The target was a bacterial DsrE family protein.

Target sequence: MKKVAVVVRDPGRQYEALRSALGCLLEDHQVSYVVLHEEIKPDEAFSDNLGFLEEMEGRRYSNNPANAEKYDFTLLGLPEIGELLREQEIIIPF

Starting nanobody, numbered sequentially rather than by an antibody scheme: EVQLVESGGGVVQPGGSLRLSCVASRIASVIHSMAWYRQTPGNQRDWLATIYSDGEPGYADSVKGRFTVSRDNAKNTVYLQMNSLRPEDTALYYCRDNLYLYWGQGTLVTVSS

Predicted structure:
């Protein structure tokens, strides 16, 4: 078990990043899915996979308040996302 | 390690006000981004407000203009001022350390005539 953060900046890759986070959870890692800047725009598949993330005890963070209100992300500012990332063993950027 | 204790809940009439407090005490004096959530029976906790470590606030649209979050770093305390309360604000209110994901035990707010 390792601490893994999947961090996505490119809104076009948010779903791909979520799938990678789920893959890491299936490998029995502690996973944080971190969405920077842009609000997600989930379709049904995206929403289903957020549900799977939660069921597998994955964590989700964003610095965008809309993601916290609408999609239950934990809201952090950029300095604290940096602190979170410093504690990770593996960082997968998108 | 952070220990969080909420207080200030109670019964209030519609249109009334309450001020909630959350003390981060005894184990660590670190105050990161702190958030307020609320929960009604059978539902997940809803995010209401966050106060960042630098004192900047953020609000859910549902409470913007009615609720104000603030912090007093000398007391390791975060506040939620709730004005113009409505019956639908009746809930268990929690504070949370958003970096380490610690929750308090909650304080009950009832808005009823």
């Amino acid at each position: 078990m390792k601490k893994v953060a999947v961090v996505v900046r490119d809104p076009g890759r948010q779903y791909e990043a979520l799938r990678s986070a789920l893959g890491c959870l299936l490998e029995d890692h502690q996973v944080s899915y971190v969405v920077l800047h842009e609000e997600i725009k989930p379709d049904e598949a995206f929403s289903d996979n957020l549900g799977f993330l939660e069921e597998m005890e994955g964590r989700r963070y964003s610095n965008n308040p809309a993601n916290a209100e609408k999609y239950d992300f934990t809201l952090l500012g950029l300095p604290e996302i940096g602190e979170l990332l410093r504690e990770q063993e593996i960082i997968i950027p998108f | 390690e952070v220990q969080l204790v909420e207080s200030g809940g109670g019964v209030v009439q519609p249109g009334g006000s309450l001020r909630l407090s959350c003390v981060a005490s005894r184990i660590a004096s670190v105050i990161h981004s702190m958030a307020w959530y609320r929960q009604t029976p059978g539902n997940q906790r809803d995010w209401l407000a966050t106060i960042y470590s630098d004192g900047e606030p953020g609000y859910a649209d549902s409470v913007k203009g009615r609720f104000t979050v603030s912090r007093d770093n000398a007391k390791n305390t975060v506040y939620l001022q709730m004005n113009s309360l409505r019956p639908e604000d009746t809930a268990l209110y929690y504070c949370r350390d958003n970096l380490y994901l610690y929750w308090g035990q909650g304080t009950l707010v009832t808005v009823s005539s």

All structures and binding effects described here were computed predictions, not measurements.

Round 1 put glutamine in place of the binder's Asn98 and methionine in place of Leu101, both in CDR3. Asn98 had touched the target's Thr74 and hydrogen-bonded to its Leu75 backbone; Leu101 had rested against its Arg59 and Tyr61. The predicted effect was stronger binding, and this design became the baseline. Gln98 kept the old contacts, Met101 also reached Thr74, and the binder's Leu99 gained a backbone hydrogen bond to Tyr61. The longer side chains may have seated the loop better, though neither was tested alone.

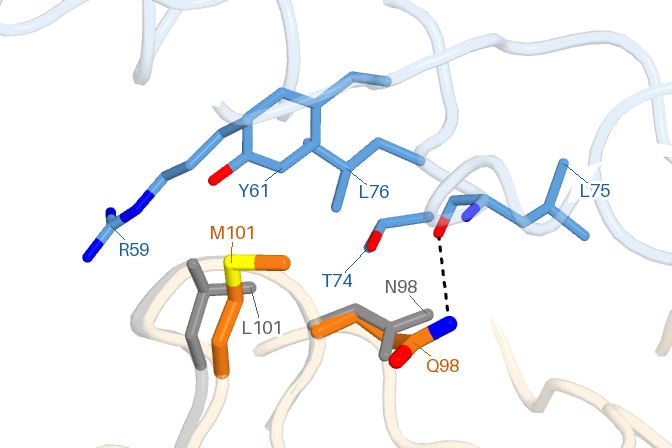
Gln98 and Met101 near target Arg59, Tyr61, Thr74 and Leu75, with old side chains gray, new ones orange and target residues blue. Here and below, any dashes link polar atoms that lie close in one sampled model; the discussion ignores those that don't recur across predictions.

Round 2 tried threonine in place of Ala28 (CDR1), arginine in place of Ser53 (CDR2) and phenylalanine in place of Leu99. Ala28 had no stable contact, Ser53 grazed the target's Glu80, and Leu99 nestled against its Leu76, Glu83 and Leu84. The prediction was greatly reduced binding. No reliable pose emerged; a rigid ring may have fitted poorly in leucine's space.

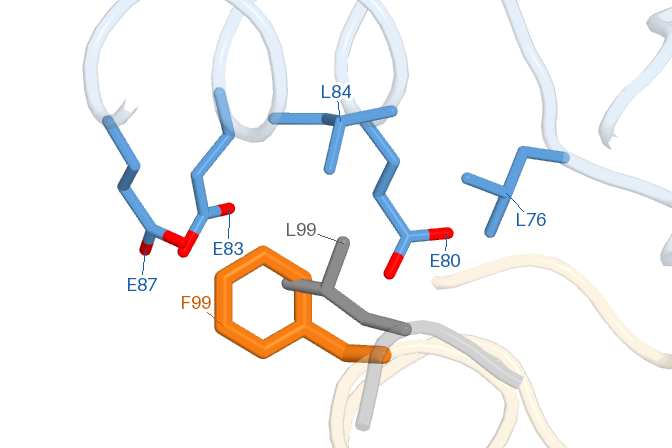
Phe99 overlaid on the baseline pose near target Leu76, Glu83 and Leu84.

Round 3 again used threonine in place of Ala28 and arginine in place of Ser53, now with alanine in place of Gly58 (CDR2). Of these, only Ser53 had brushed the target. Predicted binding improved, and all three changes entered the baseline. Arg53 lay against the target's Glu80 and formed salt bridges with Glu80 and Glu83, while Ala58 grazed Leu75 and Thr28 made no lasting contact. Charge pairing with this acidic helix was the probable benefit, and the result implicated Phe99 in round 2.

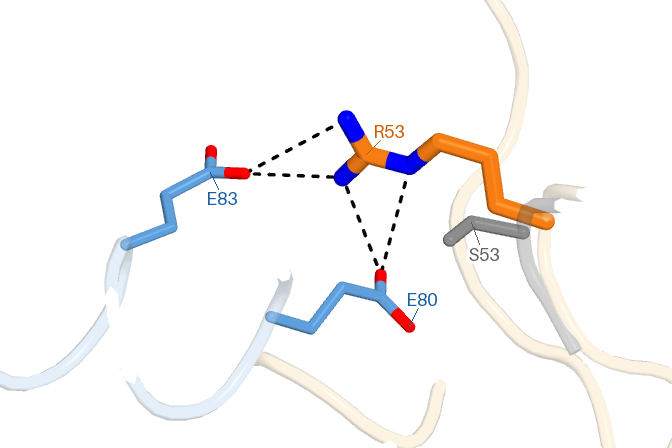
Arg53 beside target Glu80 and Glu83.

Round 4 placed arginine at Tyr52 (CDR2), which covered the target's Leu75 and Gly77, and methionine at Gln98, which bonded to the Leu75 backbone. Binding was expected to become much weaker. The complex could not be modelled confidently, perhaps because a charge met a nonpolar patch and methionine could not donate glutamine's hydrogen bond.

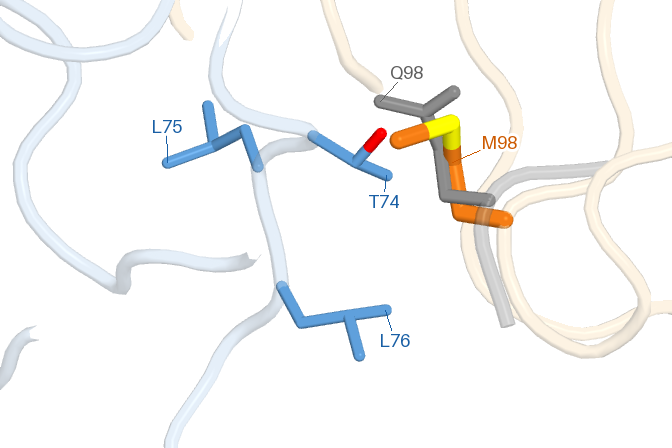
Met98 overlaid on the baseline pose near target Thr74 and Leu75.

Round 5 tested isoleucine in place of Thr50 (CDR2), which touched the target's Leu75, and lysine in place of the binder's Arg96 (CDR3), which hydrogen-bonded to Thr74. The pair did essentially nothing to predicted binding and was not kept. Both contacts survived and Gln98 additionally touched Leu76, suggesting that another small branched residue and another long donor could serve.

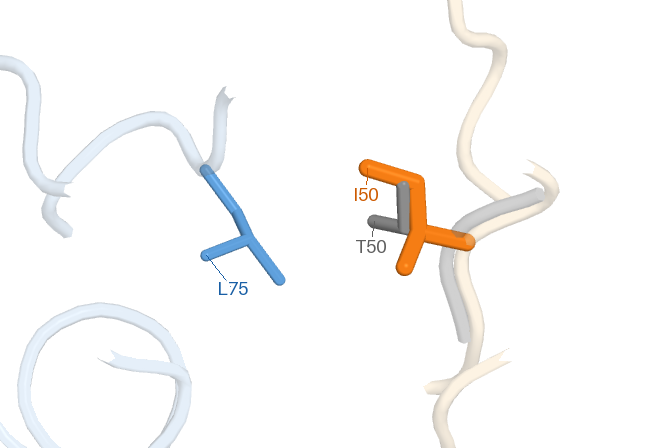
Ile50 beside target Leu75.

Round 6 introduced proline in place of both Ser33 (CDR1) and Tyr52, and glycine in place of Leu99. Ser33 had bonded to the target's Glu80 through backbone and side chain; the others had covered its Leu75 and Leu76, respectively. Relative to the baseline, modelled binding deteriorated sharply, with no dependable pose. Proline lacks a backbone donor and glycine a side chain, so both bonding and packing plausibly suffered.

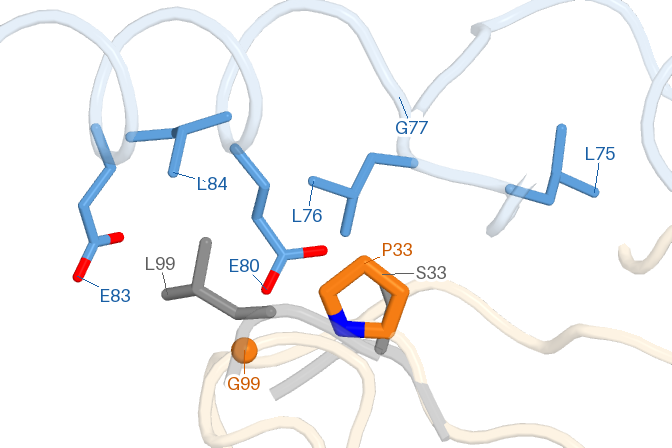
Gly99 and Pro33 overlaid on the baseline pose near target Leu76, Glu80 and Leu84.

Round 7 used tyrosine in place of Ser33 and histidine in place of Arg96, the partners of target Glu80 and Thr74. The predicted result was far weaker binding. The pose was uncertain; tyrosine may have crowded the serine site, and histidine may have fallen short of Thr74.

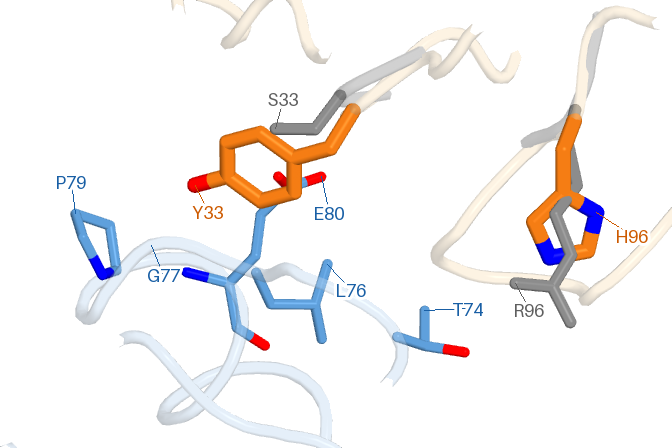
Tyr33 and His96 overlaid on the baseline pose near target Thr74 and Glu80.

Round 8 put glutamine in place of Thr50, beside the target's Leu75, and isoleucine in place of Leu99, beside its Leu76, Glu83 and Leu84. The computed outcome was a large reduction in binding. Gln50 added a bond to the Leu75 backbone, but Ile99 touched only Leu76 and Glu80 and lost the Tyr61 bond. The binder's Arg53 stopped packing against Glu80, and its Tyr100 left target Glu87, its baseline partner. Isoleucine's branching near the backbone may have displaced CDR3.

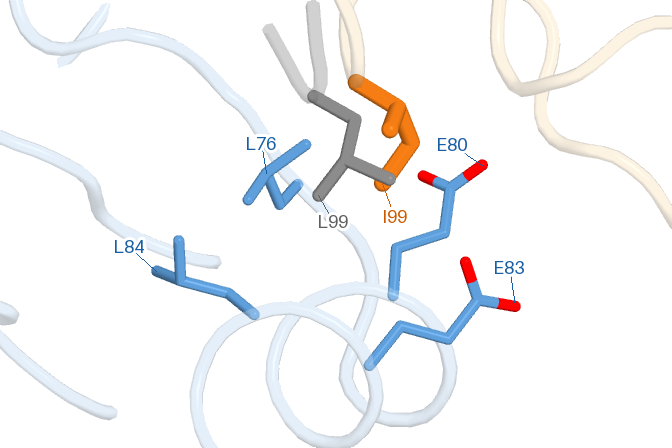
Ile99 near target Leu76, Glu80, Glu83 and Leu84.

Round 9 tried valine in place of Tyr52, over the target's Leu75 and Gly77, and tryptophan in place of Met101, against its Arg59, Tyr61 and Thr74. Predicted binding stayed about level, and the baseline stood. Val52 added Leu76, while Trp101 hydrogen-bonded to Tyr61 but left Thr74. The binder's Ser33 traded its side-chain bond to Glu80 for one to the Leu75 backbone, and its Trp47 lost Ala68 and Leu75. Gains and losses apparently cancelled.

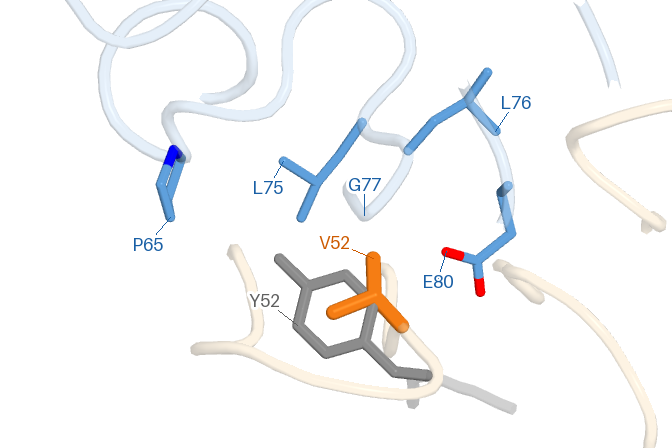
Val52 near target Leu75, Leu76 and Gly77.

Round 10 combined valine in place of Ser33, phenylalanine in place of Tyr52 and histidine in place of Leu99, whose target partners included Glu80, Leu75 and Leu76, respectively. Binding was expected to get much weaker. Phe52 stayed packed, but Val33 made no bonds to Glu80 and His99 merely grazed Glu87. The Arg53 bridge to Glu80 and the Tyr100 contacts with Glu87 also vanished, suggesting a loosened hold on the acidic helix.

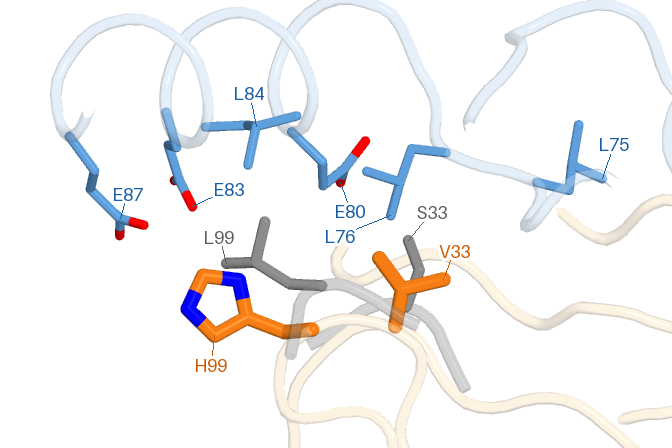
His99 and Val33 near target Leu76, Glu80 and Glu87.

Round 11 placed leucine at Ser33 and tryptophan at Arg96, which had hydrogen-bonded to the target's Glu80 and Thr74. The prediction was severely reduced binding. No convincing pose was found, possibly because bulky, largely nonpolar groups suited neither polar site.

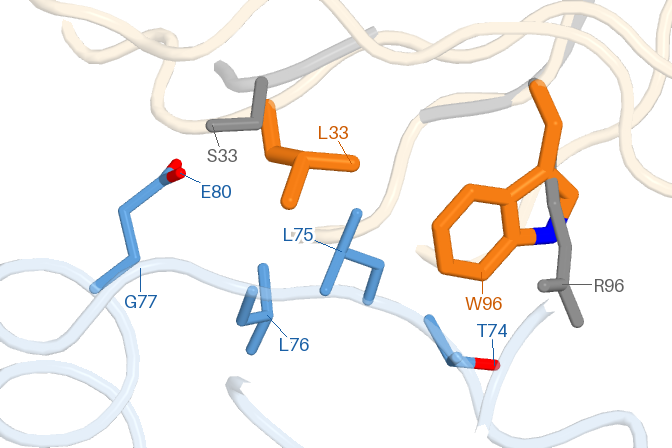
Leu33 and Trp96 overlaid on the baseline pose near target Thr74 and Glu80.

Round 12 used tyrosine in place of Arg96, leucine in place of Gln98 and asparagine in place of Leu99, which together had held the target's Thr74 to Leu76 loop. Computed binding fell far below the baseline, and the pose was unresolved. Swapping polar and nonpolar character at 98 and 99 probably mismatched both sites.

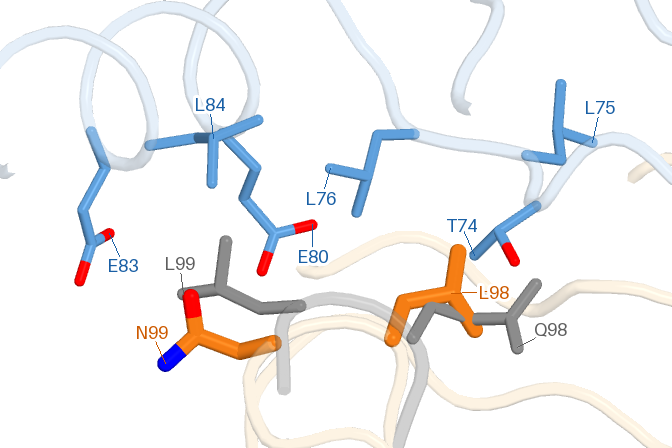
Asn99 and Leu98 overlaid on the baseline pose near target Thr74, Leu75 and Leu76.

Round 13 tested phenylalanine in place of Thr50, tyrosine in place of Leu99 and threonine in place of Met101, whose target contacts included Leu75, Leu76 and Arg59, respectively. The modelled effect was much weaker binding. Phe50 added Leu76, but the binder's Tyr52 lost Leu75. Tyr99 left Leu76 and bonded to Glu87 as Tyr100 lost that bond, and Thr101 only skimmed Arg59 and Tyr61. The rings seemed to displace their neighbors, while threonine seemed too short.

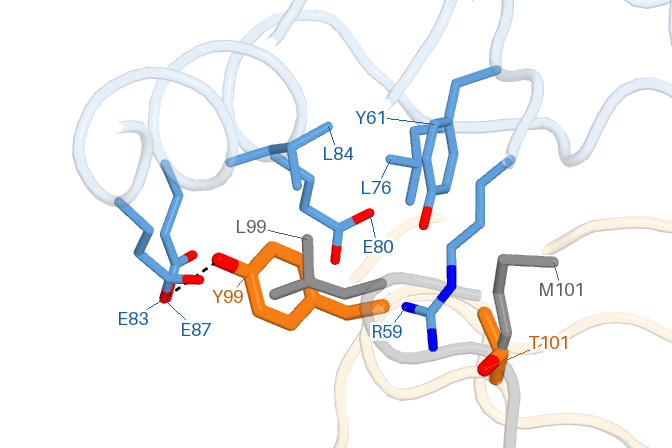
Tyr99 and Thr101 near target Arg59, Tyr61, Leu84 and Glu87.

Round 14 put arginine in place of Ser33, leucine in place of Tyr52 and tyrosine in place of Leu99, residues that had engaged the target's Leu75 to Gly77 and the following helix. Binding was predicted to drop steeply, with no trustworthy pose. Added bulk at 33 and 99 may have outweighed any attraction between arginine and Glu80.

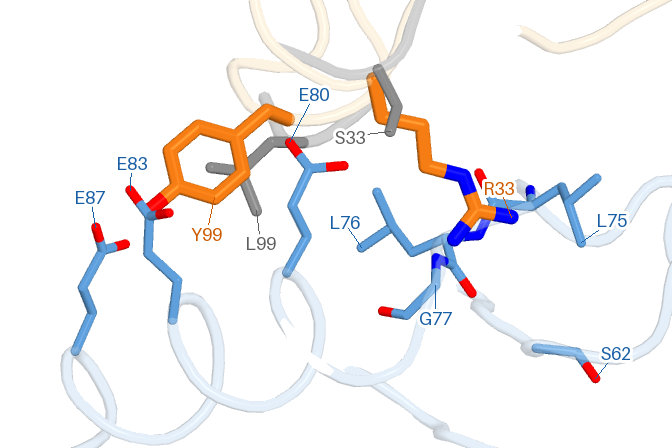
Tyr99 and Arg33 overlaid on the baseline pose near target Leu76, Glu80 and Glu83.

Round 15 tried valine in place of Thr50 and isoleucine in place of Tyr52, both against the target's Leu75, and phenylalanine in place of Tyr100, which bonded to its Glu87. Modelled binding deteriorated greatly, leaving no reliable pose. Similar residues at 50 and 52 had been tolerated separately, so suspicion fell on the missing Tyr100 hydroxyl or on the combination.

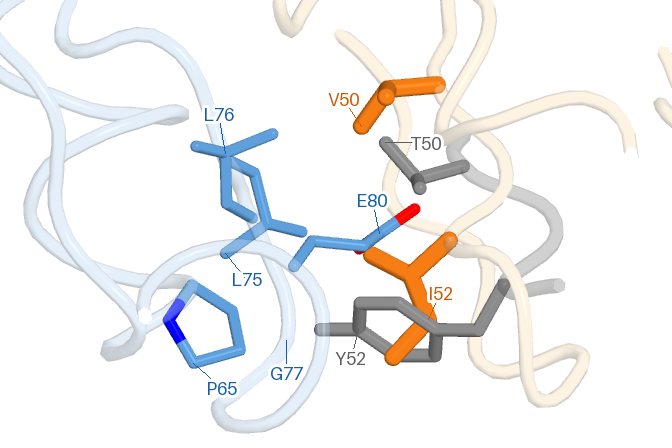
Ile52 and Val50 near target Leu75, Leu76 and Gly77.

Round 16 introduced alanine in place of Gln98, beside the target's Thr74 and Leu75, and serine in place of Leu99, beside its Leu76 and Leu84. The expected result was far weaker binding. The pose was indeterminate; such short side chains presumably could not sustain the bond and packing.

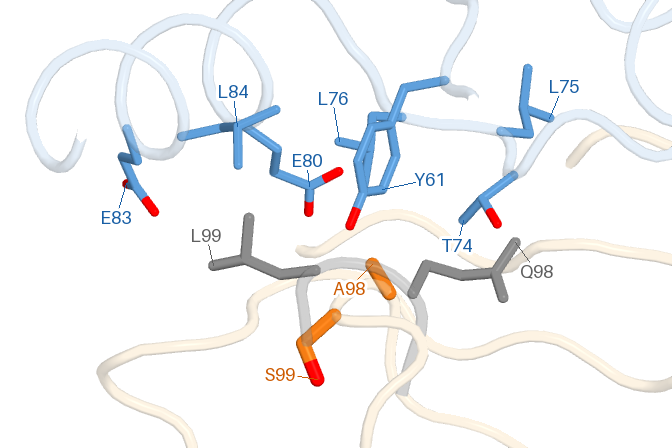
Ser99 and Ala98 near target Thr74, Leu75, Leu76 and Leu84.

Round 17 paired phenylalanine in place of Tyr52, over the target's Leu75 and Gly77, with aspartate in place of Leu99, against its Leu76, Glu83 and Leu84. The prediction was heavily reduced binding. Phe52 kept its contacts and added Leu76, which Asp99 scarcely reached. The binder's Arg53 gained a backbone bond to Glu80, but Ser33 lost its own and Tyr100 left Glu87. The nearby target glutamates probably repelled aspartate.

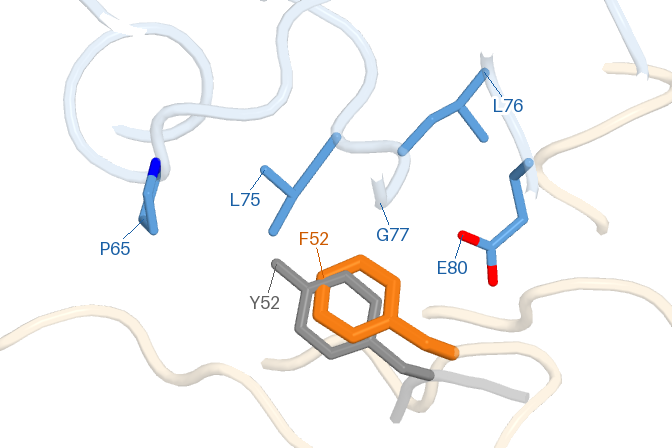
Phe52 near target Leu75, Leu76 and Gly77.

Round 18 used alanine in place of Ser33, glutamine in place of Arg96 and tryptophan in place of Tyr100, which had bonded to the target's Glu80, Thr74 and Glu87. Against the baseline, predicted binding worsened greatly. Ala33 and Trp100 touched their partners without hydrogen bonds, Gln96 had no stable contact, and Arg53 lost Glu80. Packing alone apparently could not replace the polar links.

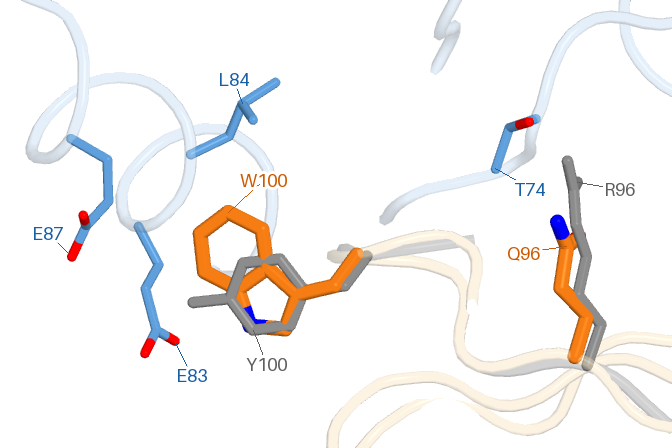
Trp100 and Gln96 near target Thr74 and Glu87.

Round 19 put isoleucine in place of Leu99, next to the target's Leu76, Glu83 and Leu84, and phenylalanine in place of Tyr100, bonded to its Glu87. The computed effect was weaker binding. Ile99 again touched only Leu76 and Glu80, and Phe100 made no lasting contact, suggesting that leucine's shape, tyrosine's hydroxyl or both mattered.

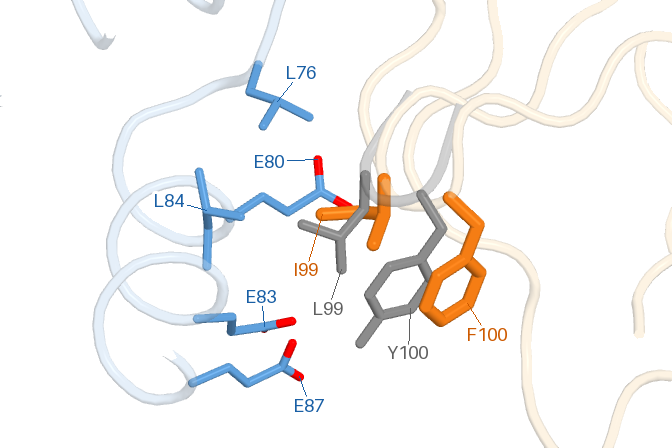
Ile99 and Phe100 near target Leu76, Glu80 and Glu87.

The best design was that of round 3, carrying Thr28, Arg53, Ala58, Gln98 and Met101. It had a confidently modelled interface and was predicted to bind far better than the starting nanobody.

Final sequence: EVQLVESGGGVVQPGGSLRLSCVASRITSVIHSMAWYRQTPGNQRDWLATIYRDGEPAYADSVKGRFTVSRDNAKNTVYLQMNSLRPEDTALYYCRDQLYMYWGQGTLVTVSS

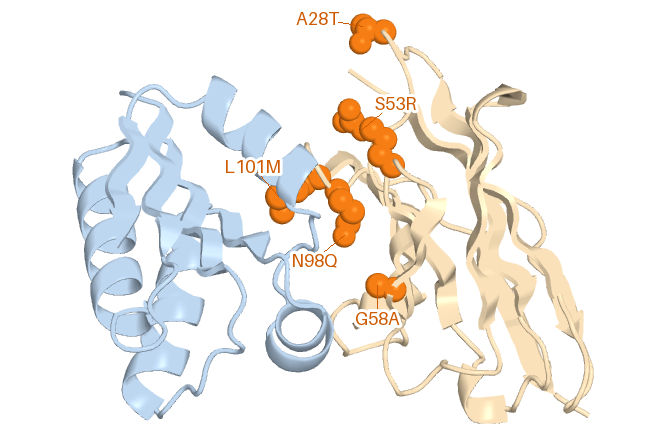
The final complex, with the target pale blue, the binder pale orange and side chains differing from the start as orange spheres.

Overall, the predictions favored meeting the target's acidic helix with a small hydrogen-bonding serine at binder position 33, arginine at 53 and tyrosine at 100. They favored leucine at 99 against target Leu76 and Leu84: every variant replacing it fared worse, although always alongside other changes. The target's Thr74 to Gly77 loop suited arginine or lysine at 96, glutamine at 98, a small branched residue at 50 and tyrosine or valine at 52. A large side chain such as methionine at 101 covered target Arg59 and Tyr61, while the binder's untested framework residues Trp47, Ala60 and Asp61 met the helix around target Glu69. The predictions argued against bulk or proline at 33, charge or proline at 52, rings at 96, and giving up the hydrogen bonds at 98 and 100.